The target is a Pcc1-like subunit of the KEOPS complex from Candidatus Verstraetearchaeota, and the sequence used here may be just one domain of it. The site lay across its N-terminal stretch, a pair of lysine-bearing loops and a neighboring helix. The binder was an antibody Fv, with residues numbered sequentially along each chain rather than by an antibody scheme.

Target: MIIMEFPIKSKLIINIDDPILADNIYRILIPEVKTTKSSKISIVKNNDNNVILYIEAKTIPGLRAILNSYLRWINSCLDVFSLKEKCLQNK

Starting Fv: VH: QVQLQQWGAGLLKPSETLSLTCAVYGGSGIYTTDSWIRQPPGKGLEWIGEIFNGRLIEYNPSLKSRVTISVDTSKNQFSLKLSSVTAADTAVYYCARTDSDDDGRSDVNWGQGTLVTVSS VL: DVVMTQSPLSLPVTPGEPASISCRSSQSLLDHAGNNKLDWYLQKPGQSPQLLIYLASNRASGVPDRFSGSGSGTDFTLKISRVEAEDVGVYYCMQDDYYPSTFGQGTKVEIK

In silico complex, binder last:
Amino acid sequence: MIIMEFPIKSKLIINIDDPILADNIYRILIPEVKTTKSSKISIVKNNDNNVILYIEAKTIPGLRAILNSYLRWINSCLDVFSLKEKCLQNK
Amino acid sequence: QVQLQQWGAGLLKPSETLSLTCAVYGGSGIYTTDSWIRQPPGKGLEWIGEIFNGRLIEYNPSLKSRVTISVDTSKNQFSLKLSSVTAADTAVYYCARTDSDDDGRSDVNWGQGTLVTVSS
Amino acid sequence: DVVMTQSPLSLPVTPGEPASISCRSSQSLLDHAGNNKLDWYLQKPGQSPQLLIYLASNRASGVPDRFSGSGSGTDFTLKISRVEAEDVGVYYCMQDDYYPSTFGQGTKVEIK
Repeated sequence: MIIMEFPIKSKLIINIDDPILADNIYRILIPEVKTTKSSKISIVKNNDNNVILYIEAKTIPGLRAILNSYLRWINSCLDVFSLKEKCLQNK
Repeated sequence: QVQLQQWGAGLLKPSETLSLTCAVYGGSGIYTTDSWIRQPPGKGLEWIGEIFNGRLIEYNPSLKSRVTISVDTSKNQFSLKLSSVTAADTAVYYCARTDSDDDGRSDVNWGQGTLVTVSS
Repeated sequence: DVVMTQSPLSLPVTPGEPASISCRSSQSLLDHAGNNKLDWYLQKPGQSPQLLIYLASNRASGVPDRFSGSGSGTDFTLKISRVEAEDVGVYYCMQDDYYPSTFGQGTKVEIK
């Protein structure tokens, strides 16, 4: 008997205080969502502040690579947003 | 080293079911992928489907309605059935085993091939 | 389906000289780990295909070091630094990143 679904499932919930930043992160990540031989990825915005990634993978190293990739993109978005806010406050 | 031996009937009439079996000897990868690939005479290669770790099966959408791949883990064997064959299914059919690990190292071994001819 | 396009389709070679085969995919084969899911196979006359290169640039076990693979994303190259008579056959690239796995048309290498 063969099981037809990916063996590793994870859910990453990202709560972001600024709903504009949350929406920006969500929109940047949507084009990168795809299904390959190694993984199935989906992204939803649960509310104005929550971005949720659903990741299915065949292997733990594959999951780690996907998580690292998405977290790096999210961190870059956060760094740009943080710098913009500091500039506005210093005015 | 990893060796694959395949067998099954090589001459079919239209509408019959193609049935091939592949036995795998050796192999030690953390992850295994067992695949079927075919090659019409004088033409290129077409992936039919595969089983990852004896559990996750995927088929080529072009064949999905007619193809079944199965595994017998106790014998380290996997099989191909293709129903309702026509002359277009005439090809050399290969089984293949991919053994891979967490570092991305990969080793692929193919069976000897079985010519399946569908008579007109 | 991801389309794999090889060039040239026929490659007559003189023994001892270099050869180069190009493979282009209709989609990027780069995964999240930075690996390109592109393999190269050689099918010698009358034989099953054999793996030469995996993940675009890694030589498979037992493959001579005159074979090398390079490229990233959508453009890939297989090079043979000095062609030997035993290298004749049809070379295929294959993408292994998307279902279904797909092969290039093949490049027939033969001694001229």

All structures and effects on binding here were computed, and none has been tested experimentally.

In the starting model, heavy CDR-H2 lay along the target's N-terminal residues and K58. Target K37 formed salt bridges with heavy E50 and light D96, while light H32 rested against the helix at target I66 and Y70. Each mutant was compared with the parent sequence, meaning the best design up to that point.

## Mutant 1: heavy R55G, light Y98F

With heavy R55G/light Y98F, the mutant was predicted to match the parent sequence as a binder. Heavy R55, in CDR-H2, had made a backbone-to-backbone hydrogen bond with target I3, which disappeared with glycine. In CDR-L3, light F98 kept tyrosine's contact with target T36 but lacked the hydroxyl to bond with K34.

Heavy E58 and light Y99 meanwhile picked up target M4. Either the lost bonds were worth little or the new contacts offset them. Neither swap was kept.

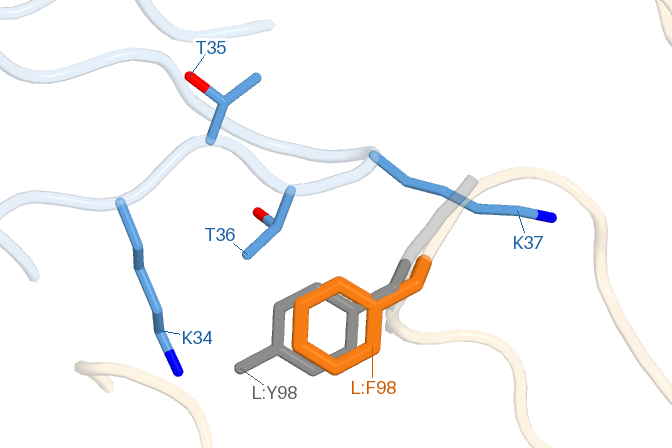
Light Y98F beside target K34 to K37, with the old side chain in gray, the new one in orange and target residues in blue. Here and below, any dashes link polar atoms that lie close in one sampled model; the text counts only contacts that most of the models share.

## Mutant 2: heavy L56P

Heavy L56P appeared detrimental to predicted binding. The CDR-H2 leucine had nestled among target M4, E5, F6 and K58, whereas proline only grazed E5. The pose shifted, and light H32 lost target Y70. New light-chain contacts with target S39, T36 and M4 did not make up the difference.

Proline is short and constrains the backbone, so it probably could not fill the largely greasy space that leucine had reached. Leucine stayed.

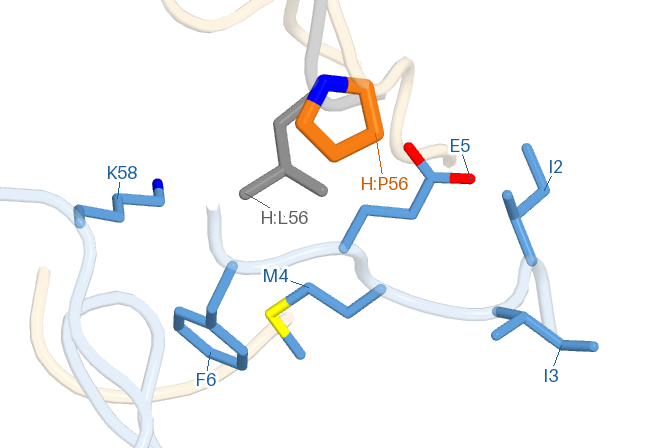
Heavy L56P with target I2 to F6 and K58.

## Mutant 3: light D97Y

The sequence containing light D97Y bound the target more tightly in the model. This CDR-L3 position had met the target through a backbone-to-backbone hydrogen bond with K37. Tyrosine preserved that bond and also laid its side chain against target T36.

An aromatic ring can cover threonine's methyl group in a way that a small, charged aspartate cannot, which may explain the gain. The swap became part of the parent sequence.

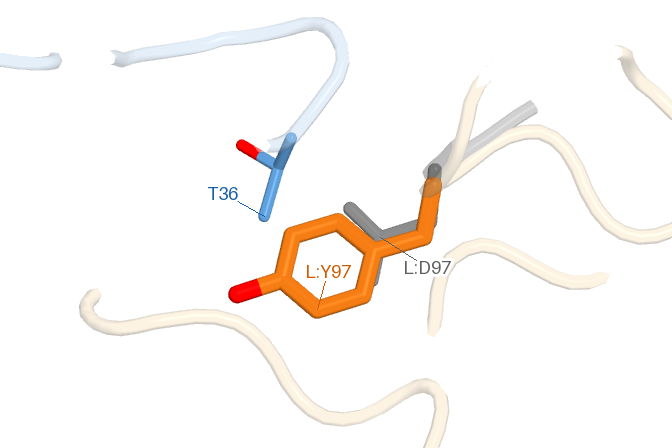
Light D97Y next to target T36.

## Mutant 4: light Y97R/Y98H

Light Y97R/Y98H was expected to weaken binding. Arginine at 97 retained the T36 contact and the backbone bond to K37, and added hydrogen bonds to target T36 and S38. Histidine at 98, however, only brushed T36 and K37, where tyrosine had sat firmly against T36. Light Y99 gained a contact with T36, and light H32 lost a hydrogen bond to target S69.

Extra hydrogen bonds were evidently no guarantee of a better design. Poorer ring packing or a positive charge near a lysine-rich loop could have been responsible, but the swaps were not tested separately. Both tyrosines remained.

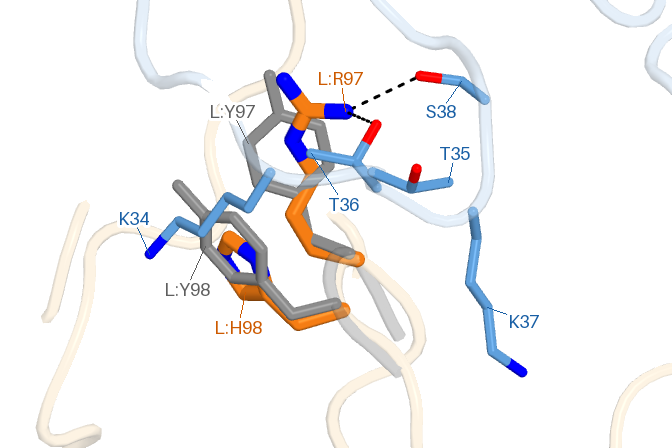
Light Y97R/Y98H along target K34 to S38.

## Mutant 5: heavy F52M/L56T

Judged against the parent sequence, the heavy F52M/L56T mutant had a far looser predicted hold on the target. In CDR-H2, F52 had leaned on target K58, and L56 on M4, F6 and K58. The mutant could not be placed reliably, so its contacts are unknown.

Trading a flat ring for a flexible chain, and leucine for a smaller polar residue, plausibly stripped away the cover around K58's hydrocarbon stem. The pair was dropped.

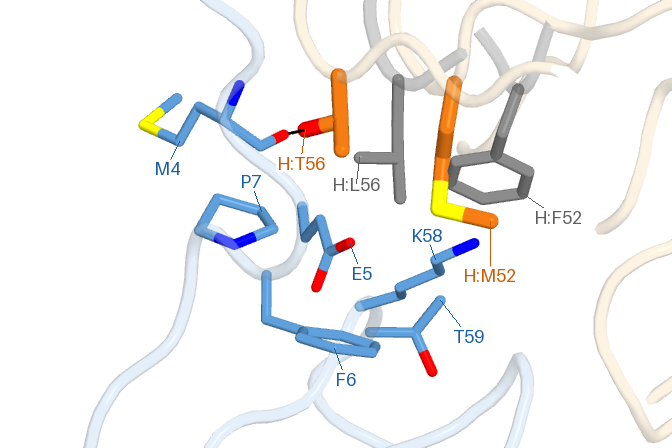
Heavy F52M/L56T with target M4 to P7, K58 and T59.

## Mutant 6: heavy Y59W

Computationally, the binder carrying heavy Y59W bound comparably to the parent sequence. The CDR-H2 tyrosine had no consistent contact with the target in that model, and tryptophan just skimmed I2. A bigger ring at the rim of the interface seemed to bury too little to matter, and tyrosine was retained.

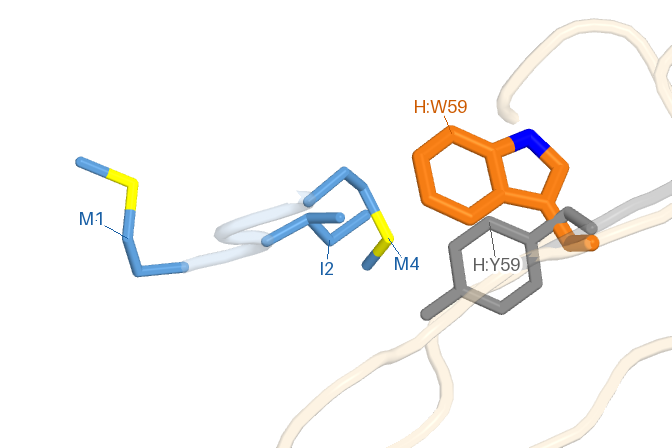
Heavy Y59W near target M1, I2 and M4.

## Mutant 7: light S101K

With light S101K in place, the parent sequence was predicted to be much the better binder. The small CDR-L3 serine had hydrogen-bonded to target K37, and the lysine mutant yielded no trustworthy complex.

K37's positive tip was already surrounded by serine and acidic partners. A long, positively charged side chain there would likely both crowd and repel it. The swap was discarded.

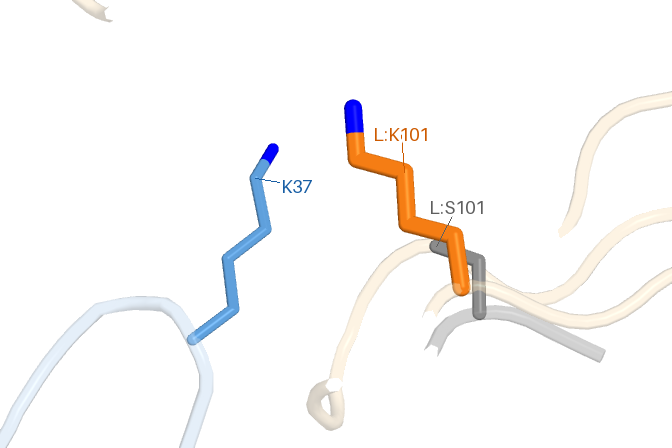
Light S101K beside target K37.

## Mutant 8: heavy F52I, light Y99T

Heavy F52I/light Y99T appeared severely detrimental to modeled binding. Heavy F52 had rested on target K58, while light Y99, in CDR-L3, had lain against K37 and hydrogen-bonded to K58. No dependable arrangement emerged for the mutant.

Isoleucine lacks a flat face, and threonine is probably too short to span both lysines. Either loss could have done the damage, and neither swap went forward.

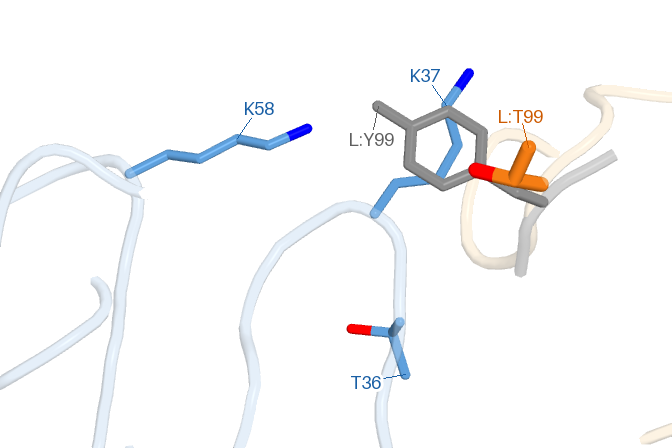
Light Y99T with target T36, K37 and K58.

## Mutant 9: heavy S106T/D107G

The sequence containing heavy S106T/D107G bound with essentially unchanged tightness in the prediction. These CDR-H3 positions made no lasting contact with the target before or after, which probably explains why even removing a charge mattered so little. The parent sequence stood.

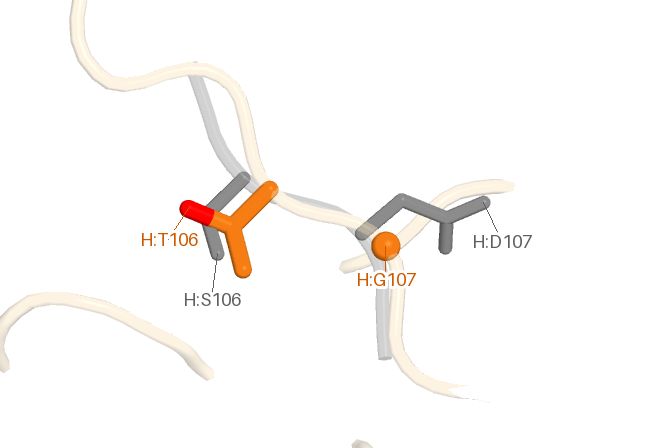
Heavy S106T/D107G, with no target residue close enough to be drawn.

## Mutant 10: heavy E50Q/F52G

Heavy E50Q/F52G was expected to weaken binding greatly. Glutamine reduced the CDR-H2 salt bridge with target K37 to a hydrogen bond, and glycine gave up the ring's contact with K58.

The losses spread: heavy L56 came away from target F6 and K58, and heavy D102 from P61. Heavy E58 ended up near the like-charged target E5, while light Y98 gained a contact with K34. Loosening the grip on both K37 and K58 may have unsettled the whole heavy-chain side. Both swaps were rejected.

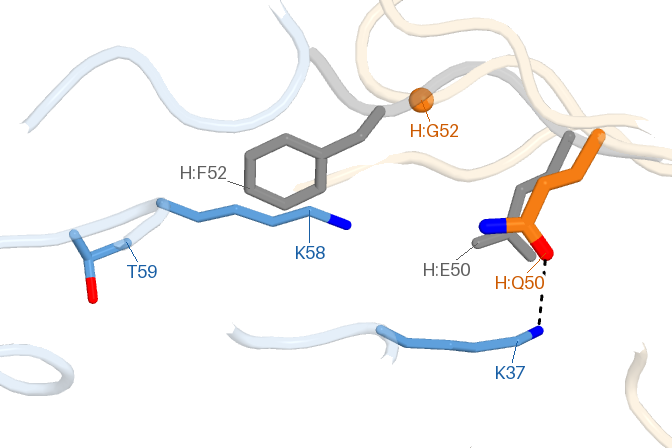
Heavy E50Q/F52G with target K37, K58 and T59.

## Mutant 11: heavy F52W, light H32Y

Compared with the parent sequence, the heavy F52W/light H32Y mutant had a firmer predicted hold. Heavy W52 kept the contact with target K58 and extended to P7.

In CDR-L1, light H32 had touched target A65, I66, S69 and Y70 and hydrogen-bonded to S69. Tyrosine covered the same helix residues and reached K34, I41 and W73 as well. It hydrogen-bonded to the backbone of target E32, while its own backbone bonded to S69.

Both larger rings appeared to fill available space, though their separate contributions are unknown. The two entered the parent sequence together.

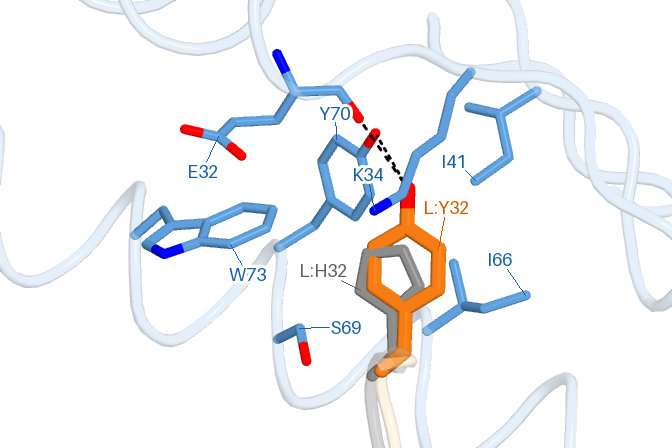
Light H32Y among target E32, K34, I41, I66, S69, Y70 and W73.

## Mutant 12: heavy E50K/R55K

Computationally, the binder carrying heavy E50K/R55K compared very unfavorably with the parent sequence. Heavy E50 had been paired with target K37, whereas R55 no longer had a stable target contact. The mutant's position on the target could not be established.

Charge reversal beside K37 was the likelier culprit, since R55K was a conservative change at an unengaged position, but that remains an inference. Neither swap was adopted.

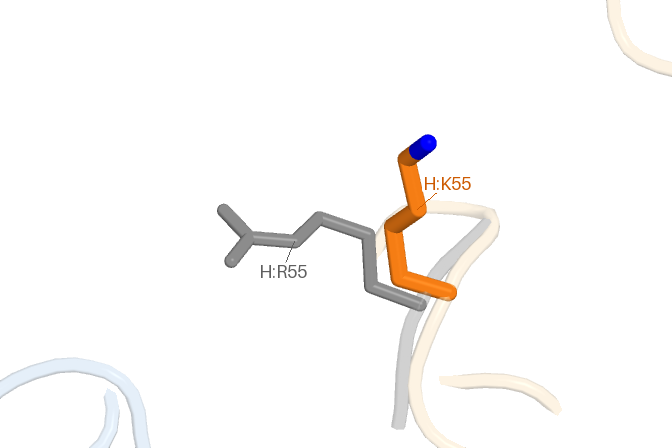
Heavy R55K, with the mutant laid onto the earlier design's pose and no target residue close enough to be drawn.

## Mutant 13: light Y32L/S101T

With light Y32L/S101T, the parent sequence was predicted to remain the better binder. Leucine held on to target I66, S69 and W73 and kept the backbone bond to S69. It lost K34, I41, A65 and Y70, along with the hydrogen bond to E32.

Threonine at 101 still bonded to target K37, as serine had. The contacts therefore pointed toward leucine's shorter reach and missing hydroxyl, although a cost from threonine could not be excluded. The pair was set aside.

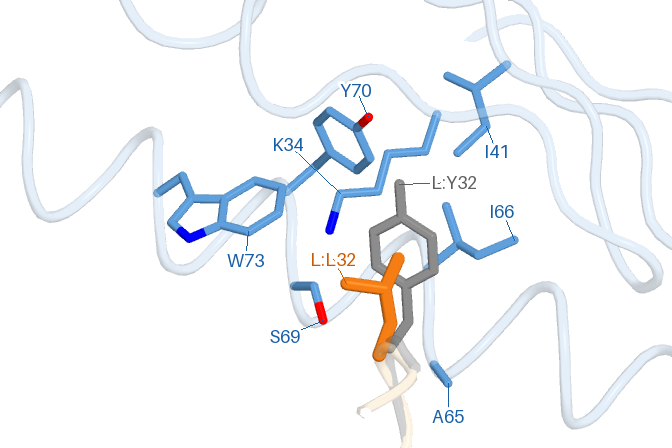
Light Y32L with target K34, I41, A65, I66, S69, Y70 and W73.

## Mutant 14: heavy E58V, light Y99W

Heavy E58V/light Y99W appeared highly detrimental to computed binding. In CDR-H2, valine settled against target I2 and M4, which glutamate had only grazed. Light W99 stayed against K37 and gained M4, but lost tyrosine's hydrogen bond to K58.

The added hydrophobic contact did not rescue the design. The missing bond or tryptophan's bulk may have contributed, but the contacts alone do not explain so large a drop. The parent sequence was unchanged.

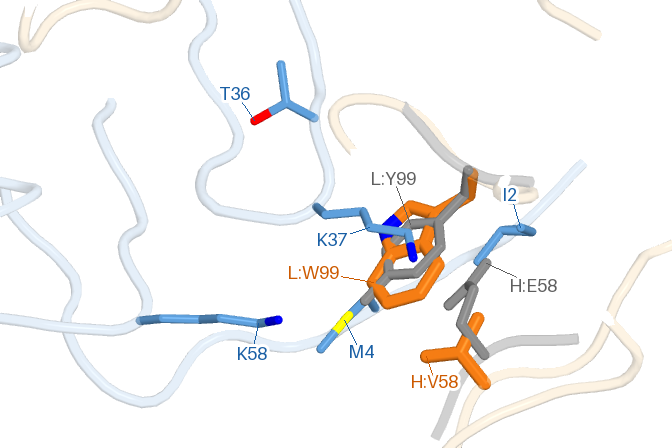
Heavy E58V/light Y99W with target I2, M4, T36, K37 and K58.

## Mutant 15: light Y32W

The sequence containing light Y32W was predicted to bind more loosely. Tryptophan still touched target E32, K34, I41, A65, I66, S69 and Y70, but the hydrogen bonds to E32 and S69 were gone, as was the W73 contact.

Together with the leucine mutant, this suggested that the pocket suited tyrosine's shape and hydroxyl, and that hydrophobic bulk alone was not enough. Tyrosine stayed.

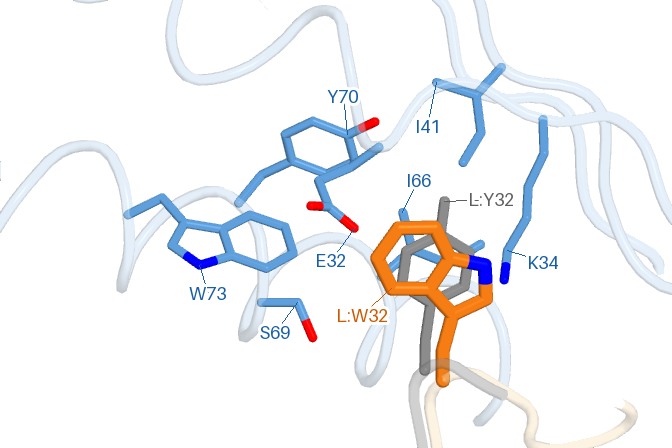
Light Y32W among target E32, K34, I41, I66, S69, Y70 and W73.

## The resulting design

The best design carried heavy F52W and light H32Y/D97Y. It was predicted to bind far better than the starting Fv, with moderate confidence in the modeled interface.

Final Fv: VH: QVQLQQWGAGLLKPSETLSLTCAVYGGSGIYTTDSWIRQPPGKGLEWIGEIWNGRLIEYNPSLKSRVTISVDTSKNQFSLKLSSVTAADTAVYYCARTDSDDDGRSDVNWGQGTLVTVSS VL: DVVMTQSPLSLPVTPGEPASISCRSSQSLLDYAGNNKLDWYLQKPGQSPQLLIYLASNRASGVPDRFSGSGSGTDFTLKISRVEAEDVGVYYCMQDYYYPSTFGQGTKVEIK

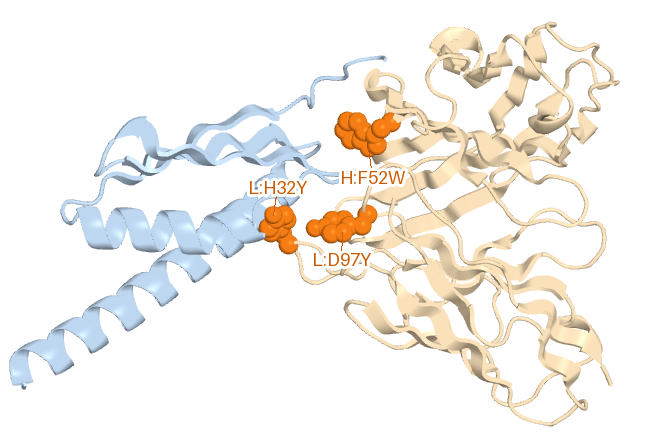
The whole final complex, with the target in pale blue, the binder in pale orange and side chains that differ from the start as orange spheres.

## What this target wants

The predictions favored acidic and small polar partners around target K37: heavy E50, light D96 and light S101. Around target K58, they favored an aromatic ring at heavy 52, leucine at heavy 56 reaching toward M4 and F6, and tyrosine at light 99 linking both lysines. Tyrosine was also preferred at light 32, lying against the helix and bonding to E32's backbone, and at light 97, covering T36 beside another aromatic ring at light 98.

The models argued against positive charge near K37, proline at heavy 56, and leucine or tryptophan at light 32. Every mutant lacking the ring at heavy 52 or the tyrosine at light 99 fared much worse, though each also carried another swap. Changes at heavy 59, 106 and 107 made little predicted difference, so the better prospects lay in well-fitted rings at positions already touching the target.